Client: This site on a LURP-one-related family protein sets a greasy patch beside several acidic side chains, so a binder has to deal with oil and charge together. Where does the starting minibinder sit?

Target: MIYHIKQKMLSFKDEFTIYNAQGQELFYVEEKLLSFGKKFFMRDREGREVLSIEEKVLSLLATYEVYIGGQLAATVKKDVSFFRPKYTIQGLDWEIQGDFLAHDYRITEDGRTIANVSKAYLSWSDTYQIDIVDEDYADVLLGIVIVIDAVLASEQKE

Starting binder: QITERERRQNRLMVKLAMIFVRKQGDSPRNRRRMRRLRELLEELDDGTPGVLEAAQAALDAVQASQ

Modelled complex:
Amino acid sequence: MIYHIKQKMLSFKDEFTIYNAQGQELFYVEEKLLSFGKKFFMRDREGREVLSIEEKVLSLLATYEVYIGGQLAATVKKDVSFFRPKYTIQGLDWEIQGDFLAHDYRITEDGRTIANVSKAYLSWSDTYQIDIVDEDYADVLLGIVIVIDAVLASEQKE
Amino acid sequence: QITERERRQNRLMVKLAMIFVRKQGDSPRNRRRMRRLRELLEELDDGTPGVLEAAQAALDAVQASQ
Repeated sequence: MIYHIKQKMLSFKDEFTIYNAQGQELFYVEEKLLSFGKKFFMRDREGREVLSIEEKVLSLLATYEVYIGGQLAATVKKDVSFFRPKYTIQGLDWEIQGDFLAHDYRITEDGRTIANVSKAYLSWSDTYQIDIVDEDYADVLLGIVIVIDAVLASEQKE
Repeated sequence: QITERERRQNRLMVKLAMIFVRKQGDSPRNRRRMRRLRELLEELDDGTPGVLEAAQAALDAVQASQ
């Protein structure tokens, strides 16, 4: 299933809206800046929490945890790299690789693609899309993609 | 009575816990955990009463071993 992700412009916080393929709003991601790091909440149209994301502030490289139903679902860590950003998904048998700055990457399980991220082909849009192969994992995969965007957005502001 | 969203999210978390347990290797403890997690998937699909509490307890136990 295809989701479209748009970063909210004119905001001093990193905020996102997630749409279905028909352009209907599905989820809203809001940042809460805390003295000890960033926290994001993804909520549905009824305001119910789908997931939360927490920054791990004592890490030299960006590290974020995705929580679903109060349980840790995934940890995303930025790796040491010379030219392009690289990320590791800890605790799962998933690999993530590609060109993250270009929004052109994939998540694989045992070499089988489970999510593809690509630019929307609408040149007037600042959106990108994620194609989720297994909808059973949609919430955690959306969380991982939002973490990567939050890290990229944070580095752009520096 | 459980909502479709609650069933979907608990099902997701049980499946992720199965990945974690499988990665830890084969042992009598991990075989028991895998059997329990498989039972919970079936109970979630069936809407068995009390399954949300049972799933959360199993997930807490797996997370405590991380």

Consultant: All the structures and outcomes here are predictions from modelled complexes, not measurements. The binder's first helix lays L12, M13, L16 and I19 across a patch formed by target I68, A73, L92, W94, Y137 and V140. Binder R11 and K15 form salt bridges with target D136, and the third helix meets target Q71 and L72.

Client: What happens with R to M at position 8 and K to Q at position 15?

Consultant: That variant is predicted to bind much more weakly than the start. Binder R8 has no steady partner, while M8 reaches target V50. But neutral Q15 trades the lysine's salt bridge to target D136 and contact with Y137 for target V140, and the binder shifts. The lost charge is a plausible cause, though the substitutions aren't separated.

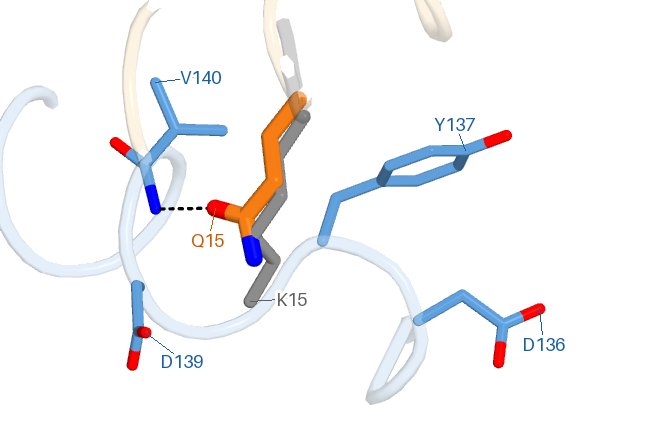
K to Q at position 15 near target D136, Y137 and V140, with the old binder laid onto the new pose, the old side chain gray, the new one orange and target residues blue. These views use one predicted model apiece and draw its polar contacts as dashes; a bond that most other predictions lack is treated as absent in the text.

Client: And R to H at position 11 with K to H at position 15?

Consultant: Predicted binding is much weaker. Both original side chains pair with target D136, and histidine, shorter and mostly uncharged at neutral pH, probably cannot stand in for them. The variant has no reliable placement, so its contacts are unknown.

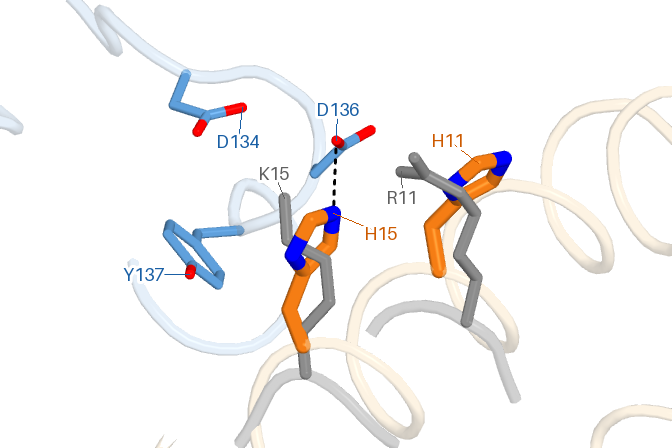
R to H at position 11 and K to H at position 15, beside target D134, D136 and Y137.

Client: How about L to E at position 12 with K to Y at position 15?

Consultant: This is also expected to bind far more weakly, with no trustworthy pose. Binder L12 rests against target Y137 and V140. Glutamate would bring a negative charge to that greasy spot just as the K15 salt bridge to target D136 disappears. Either change could hurt.

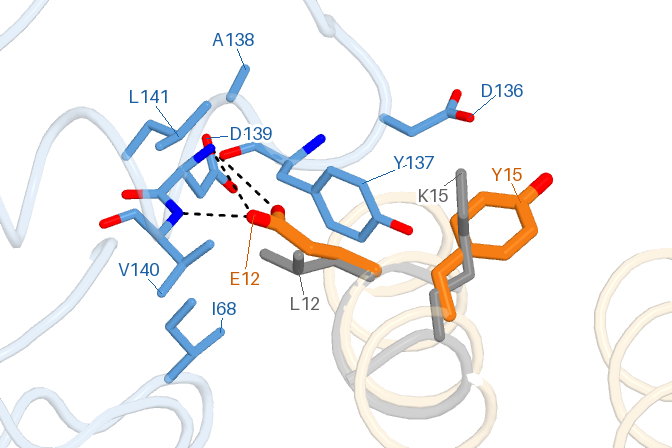
L to E at position 12 and K to Y at position 15, among target I68, D136, Y137 and V140.

Client: What of R to H at position 11 with M to V at position 13?

Consultant: It is predicted to bind much more weakly, and its placement is uncertain. Binder M13 stretches across target I68, Q71 and A73, which short, branched valine may fail to cover. The arginine that pairs with target D136 is gone too, so the blame can't be assigned.

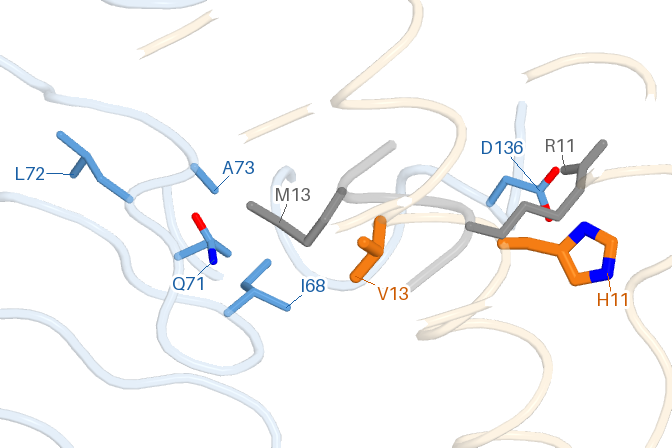
M to V at position 13 and R to H at position 11, with target I68, Q71, A73 and D136.

Client: What does R to F at position 5 do?

Consultant: The variant is predicted to bind more tightly and becomes the current lead. Binder R5, early in the first helix, holds its positive charge close to target R48. F5 instead lies against target R48 and V50. The likely benefit is relief from repulsion plus nonpolar contact, since a ring can rest comfortably along an arginine side chain.

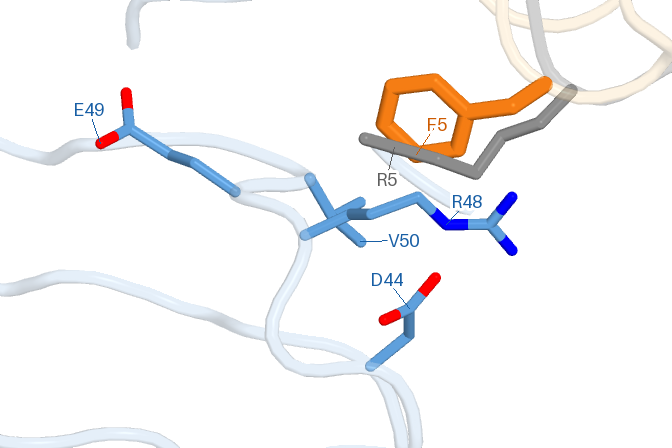
R to F at position 5, beside target R48, E49 and V50.

Client: From there, F to Y at position 5 and L to Y at position 16?

Consultant: Computed binding is far weaker than for the current lead, and no dependable pose emerges. Binder L16 nestles among target A73, L92, W94, Y137 and V140, where a large ring with a polar tip may not fit. The added hydroxyl at position 5, near target R48 and V50, could also contribute.

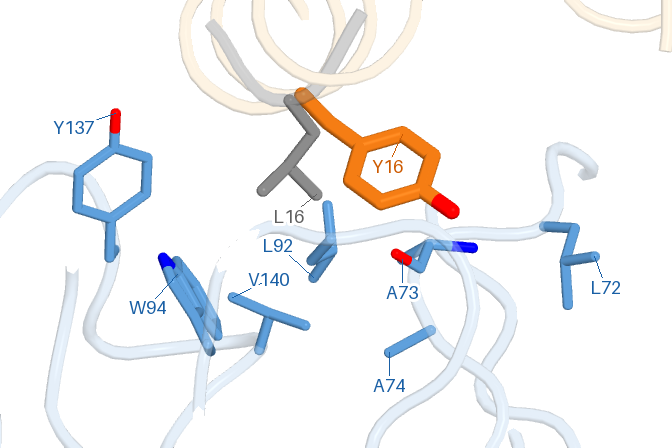
L to Y at position 16 near target A73, L92, W94, Y137 and V140, with the variant laid onto the earlier pose.

Client: And F to L at position 5 with R to L at position 11?

Consultant: That pair is predicted to bind much more weakly. Binder L5 still touches target R48 and V50, but L11 only grazes target D139 and cannot keep the arginine's salt bridge to D136. That points toward position 11, without clearing the smaller side chain at position 5.

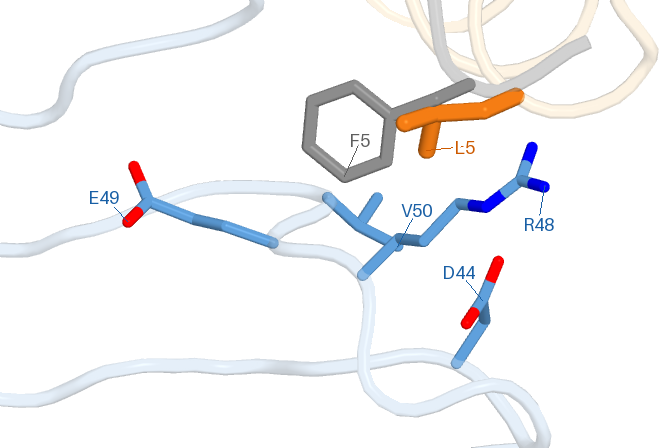
F to L at position 5 near target R48 and V50, with the old binder laid onto the new pose.

Client: What about L to W at position 16 and Q to T at position 63?

Consultant: Much weaker binding is predicted. Binder W16 keeps target A73 and L92 but loses the leucine's contacts with W94, Y137 and V140, suggesting it is too bulky to settle in. On the third helix, T63 also gives up the glutamine's hydrogen bonds to target Q71 and the L72 backbone.

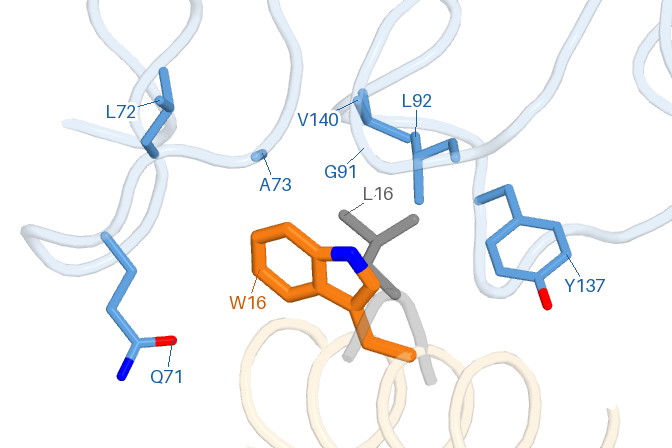
L to W at position 16, with target A73, L92, Y137 and V140.

Client: Suppose it's K to T at position 15 and L to A at position 16?

Consultant: The variant is expected to bind far more weakly and can't be placed with confidence. In the current lead, K15 bridges to target D134 and D136 while L16 fills the nonpolar patch. Threonine removes the charge and alanine most of the filling, so both interactions probably suffer.

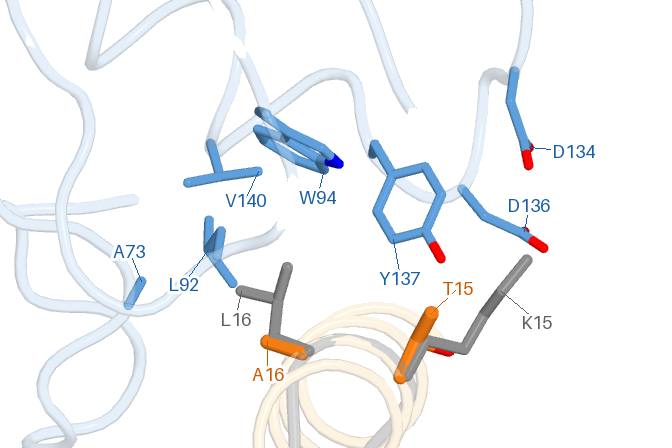
K to T at position 15 and L to A at position 16 near target W94, D134, D136 and Y137, with the variant laid onto the earlier pose.

Client: How does D to A at position 46 with Q to I at position 63 fare?

Consultant: It is predicted to bind more tightly, so both substitutions join F5 in the current lead. Position 46, on the second helix, has no steady target contact before or after. I63 loses the glutamine's hydrogen bonds and merely brushes target Q71. Elsewhere, binder K23 gains a salt bridge to target D93 and binder Q56 a hydrogen bond to target Q71, but other contacts go. The contacts don't clearly explain this gain.

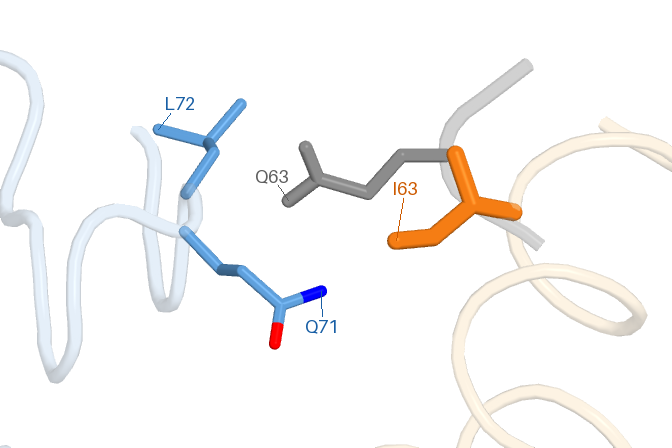
Q to I at position 63, beside target Q71 and L72.

Client: What about F to R at position 5 with L to Y at position 12?

Consultant: This one is modelled to bind more weakly. Binder R5 finds a salt bridge with target D44 but loses the ring's contact with target R48. Y12 leaves target I68, reaches W94 and hydrogen bonds to the A73 backbone, while binder K15 stops resting against target D136 and Y137. The larger ring may disturb its neighbours.

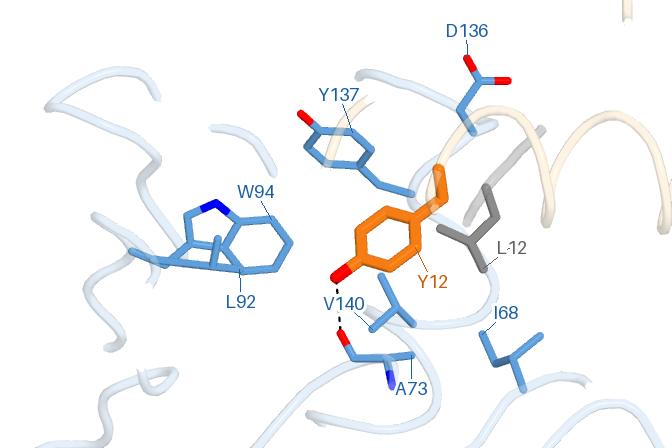
L to Y at position 12, among target I68, A73, W94, Y137 and V140.

Client: And F to K at position 5 with Q to N at position 56?

Consultant: The prediction is weaker binding. Binder N56 keeps the hydrogen bond to target Q71, whereas K5 exchanges the ring's contacts with target R48 and V50 for a hydrogen bond to the E49 backbone. Losing phenylalanine seems the likelier cost.

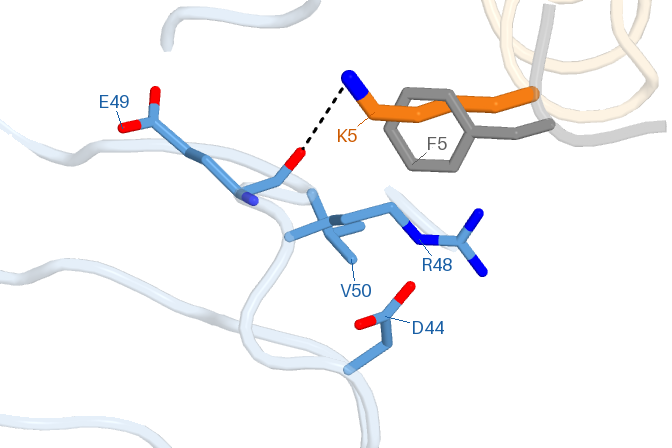
F to K at position 5, near target R48, E49 and V50.

Client: What does I to R at position 63 do alone?

Consultant: It is predicted to bind more weakly, even though arginine lies more fully against target Q71 than isoleucine does. Binder K23 loses its salt bridge to target D93, but other contacts appear, so the cause is unclear.

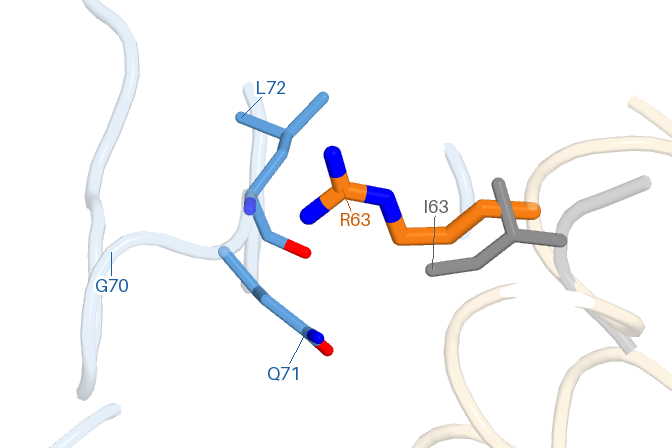
I to R at position 63, beside target G70, Q71 and L72.

Client: How about F to R at position 5 and I to K at position 19?

Consultant: Binding is expected to weaken. K19 keeps the isoleucine's contacts with target L92, W94 and Y137 and adds a salt bridge to E109. However, binder R5 again puts positive charge beside target R48. That repulsion may outweigh the new pairing, or lysine may itself be costly to tuck away from water.

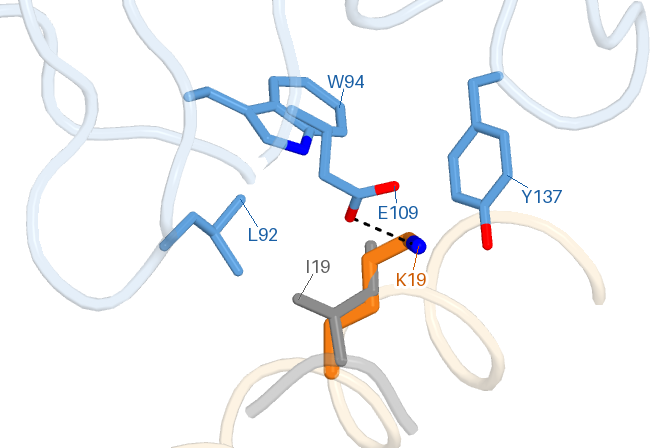
I to K at position 19, with target L92, W94, E109 and Y137.

Client: And I to Q at position 19 with L to I at position 59?

Consultant: This variant is predicted to bind more tightly, and both substitutions pass into the current lead. Binder I19 offers only nonpolar contact, whereas Q19 still touches target L92 and hydrogen bonds to W94, E109 and Y137. An amide both donates and accepts hydrogen bonds, which plausibly suits this polar rim. Binder I59 also sits more snugly against target Q71 than leucine does, so neither gets sole credit.

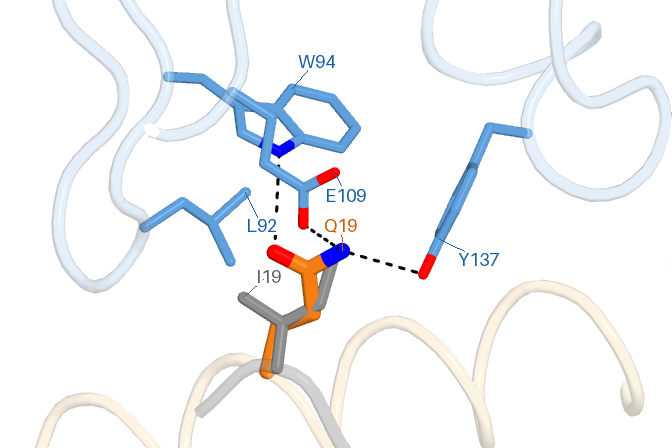
I to Q at position 19, with target L92, W94, E109 and Y137.

Client: What follows from Q to Y at position 19?

Consultant: Weaker binding is predicted. Tyrosine hydrogen bonds to target E109 and the D93 backbone, but drops the glutamine's bonds to target W94 and Y137. Binder L16 also loses touch with target W94 and V140, so the ring may unsettle the central packing.

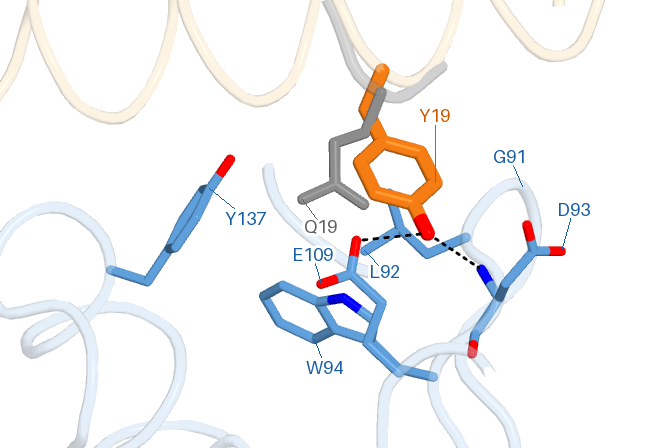
Q to Y at position 19, near target L92, D93, W94 and E109.

Client: What about M to F at position 13 with Q to R at position 56?

Consultant: It is computed to bind more weakly. F13 covers target I68, Q71 and A73 as methionine does, but position 56 loses its backbone hydrogen bond with target Q71. Binder Q9 also lets go of the target backbone at E49 and V50, perhaps because the rigid ring nudges the helix.

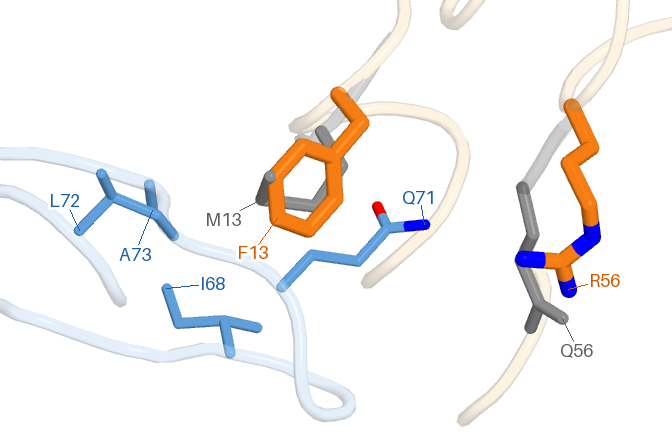
M to F at position 13 and Q to R at position 56, with target I68, Q71 and A73.

Client: And R to H at position 8 with K to F at position 15?

Consultant: The variant is predicted to bind much more weakly. In the current lead, R8 forms a salt bridge with target D139, which H8 reduces to a hydrogen bond. F15 still touches target D136 and Y137 but cannot pair with the charges of D134 and D136, and binder R11 loses its bridge too. Surface contact apparently cannot replace charge here.

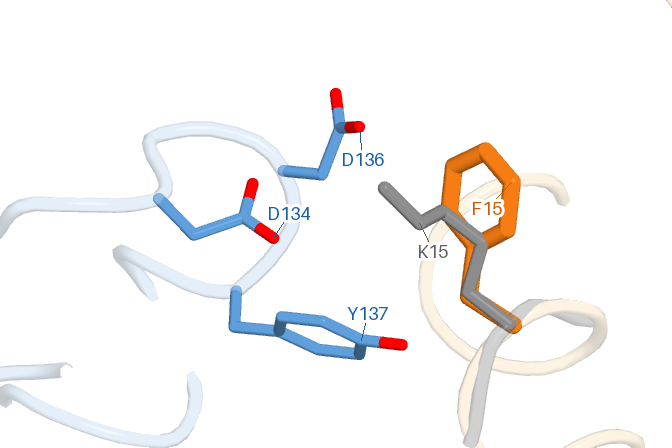
K to F at position 15, beside target D134, D136 and Y137.

Client: What does K to M at position 23 do?

Consultant: Predicted binding is about the same, and the current lead keeps lysine. M23 lies along target G91, L92 and D93 as K23 does, while binder R22 takes over the salt bridge to target D93, possibly compensating. Binder Q19 loses its hydrogen bonds without evident cost, which cautions against treating them as essential.

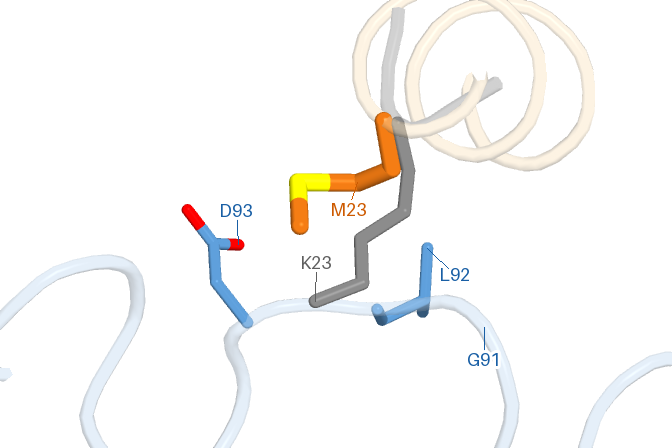
K to M at position 23, along target G91, L92 and D93.

Client: Which design comes out best overall?

Consultant: The current lead, which is predicted to bind much more tightly than the start, with a confidently modelled interface. It carries R to F at position 5, I to Q at position 19, D to A at position 46, L to I at position 59 and Q to I at position 63.

Its sequence: QITEFERRQNRLMVKLAMQFVRKQGDSPRNRRRMRRLRELLEELDAGTPGVLEAAQAAIDAVIASQ

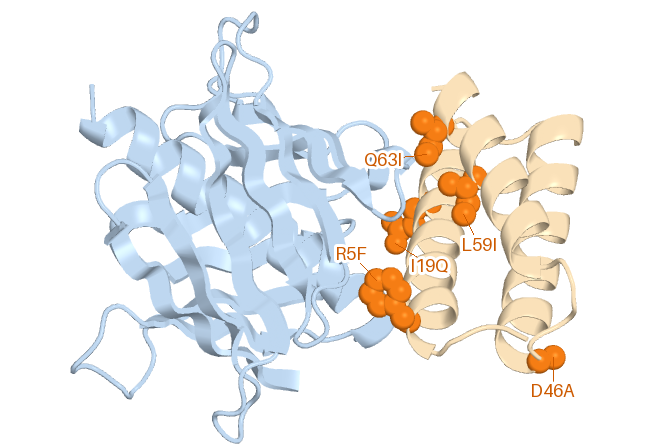
The whole final complex, with the target pale blue, the binder pale orange and side chains that differ from the start as orange spheres.

Client: So what does this target want from a binder?

Consultant: The predictions favor a helix with a nonpolar centre and a positive flank. Binder L12, M13 and L16 cover the greasy patch, while R8, R11 and K15 meet the target's acidic cluster of D134, D136 and D139. Much of that evidence comes from paired substitutions, so the pattern is firmer than any single assignment.

At one end, they favor phenylalanine at position 5 against target R48 and V50, with binder Q9 holding the nearby target backbone. At the other, they favor glutamine over tyrosine at position 19 and accept lysine or methionine at 23. Isoleucines at 59 and 63 sit well beside target Q71 and L72. They argue against positive charge at 5 or 63, bulky rings at 12, 13 or 16, shrinking or charging that nonpolar centre, and removing the positive side chains at 11 and 15.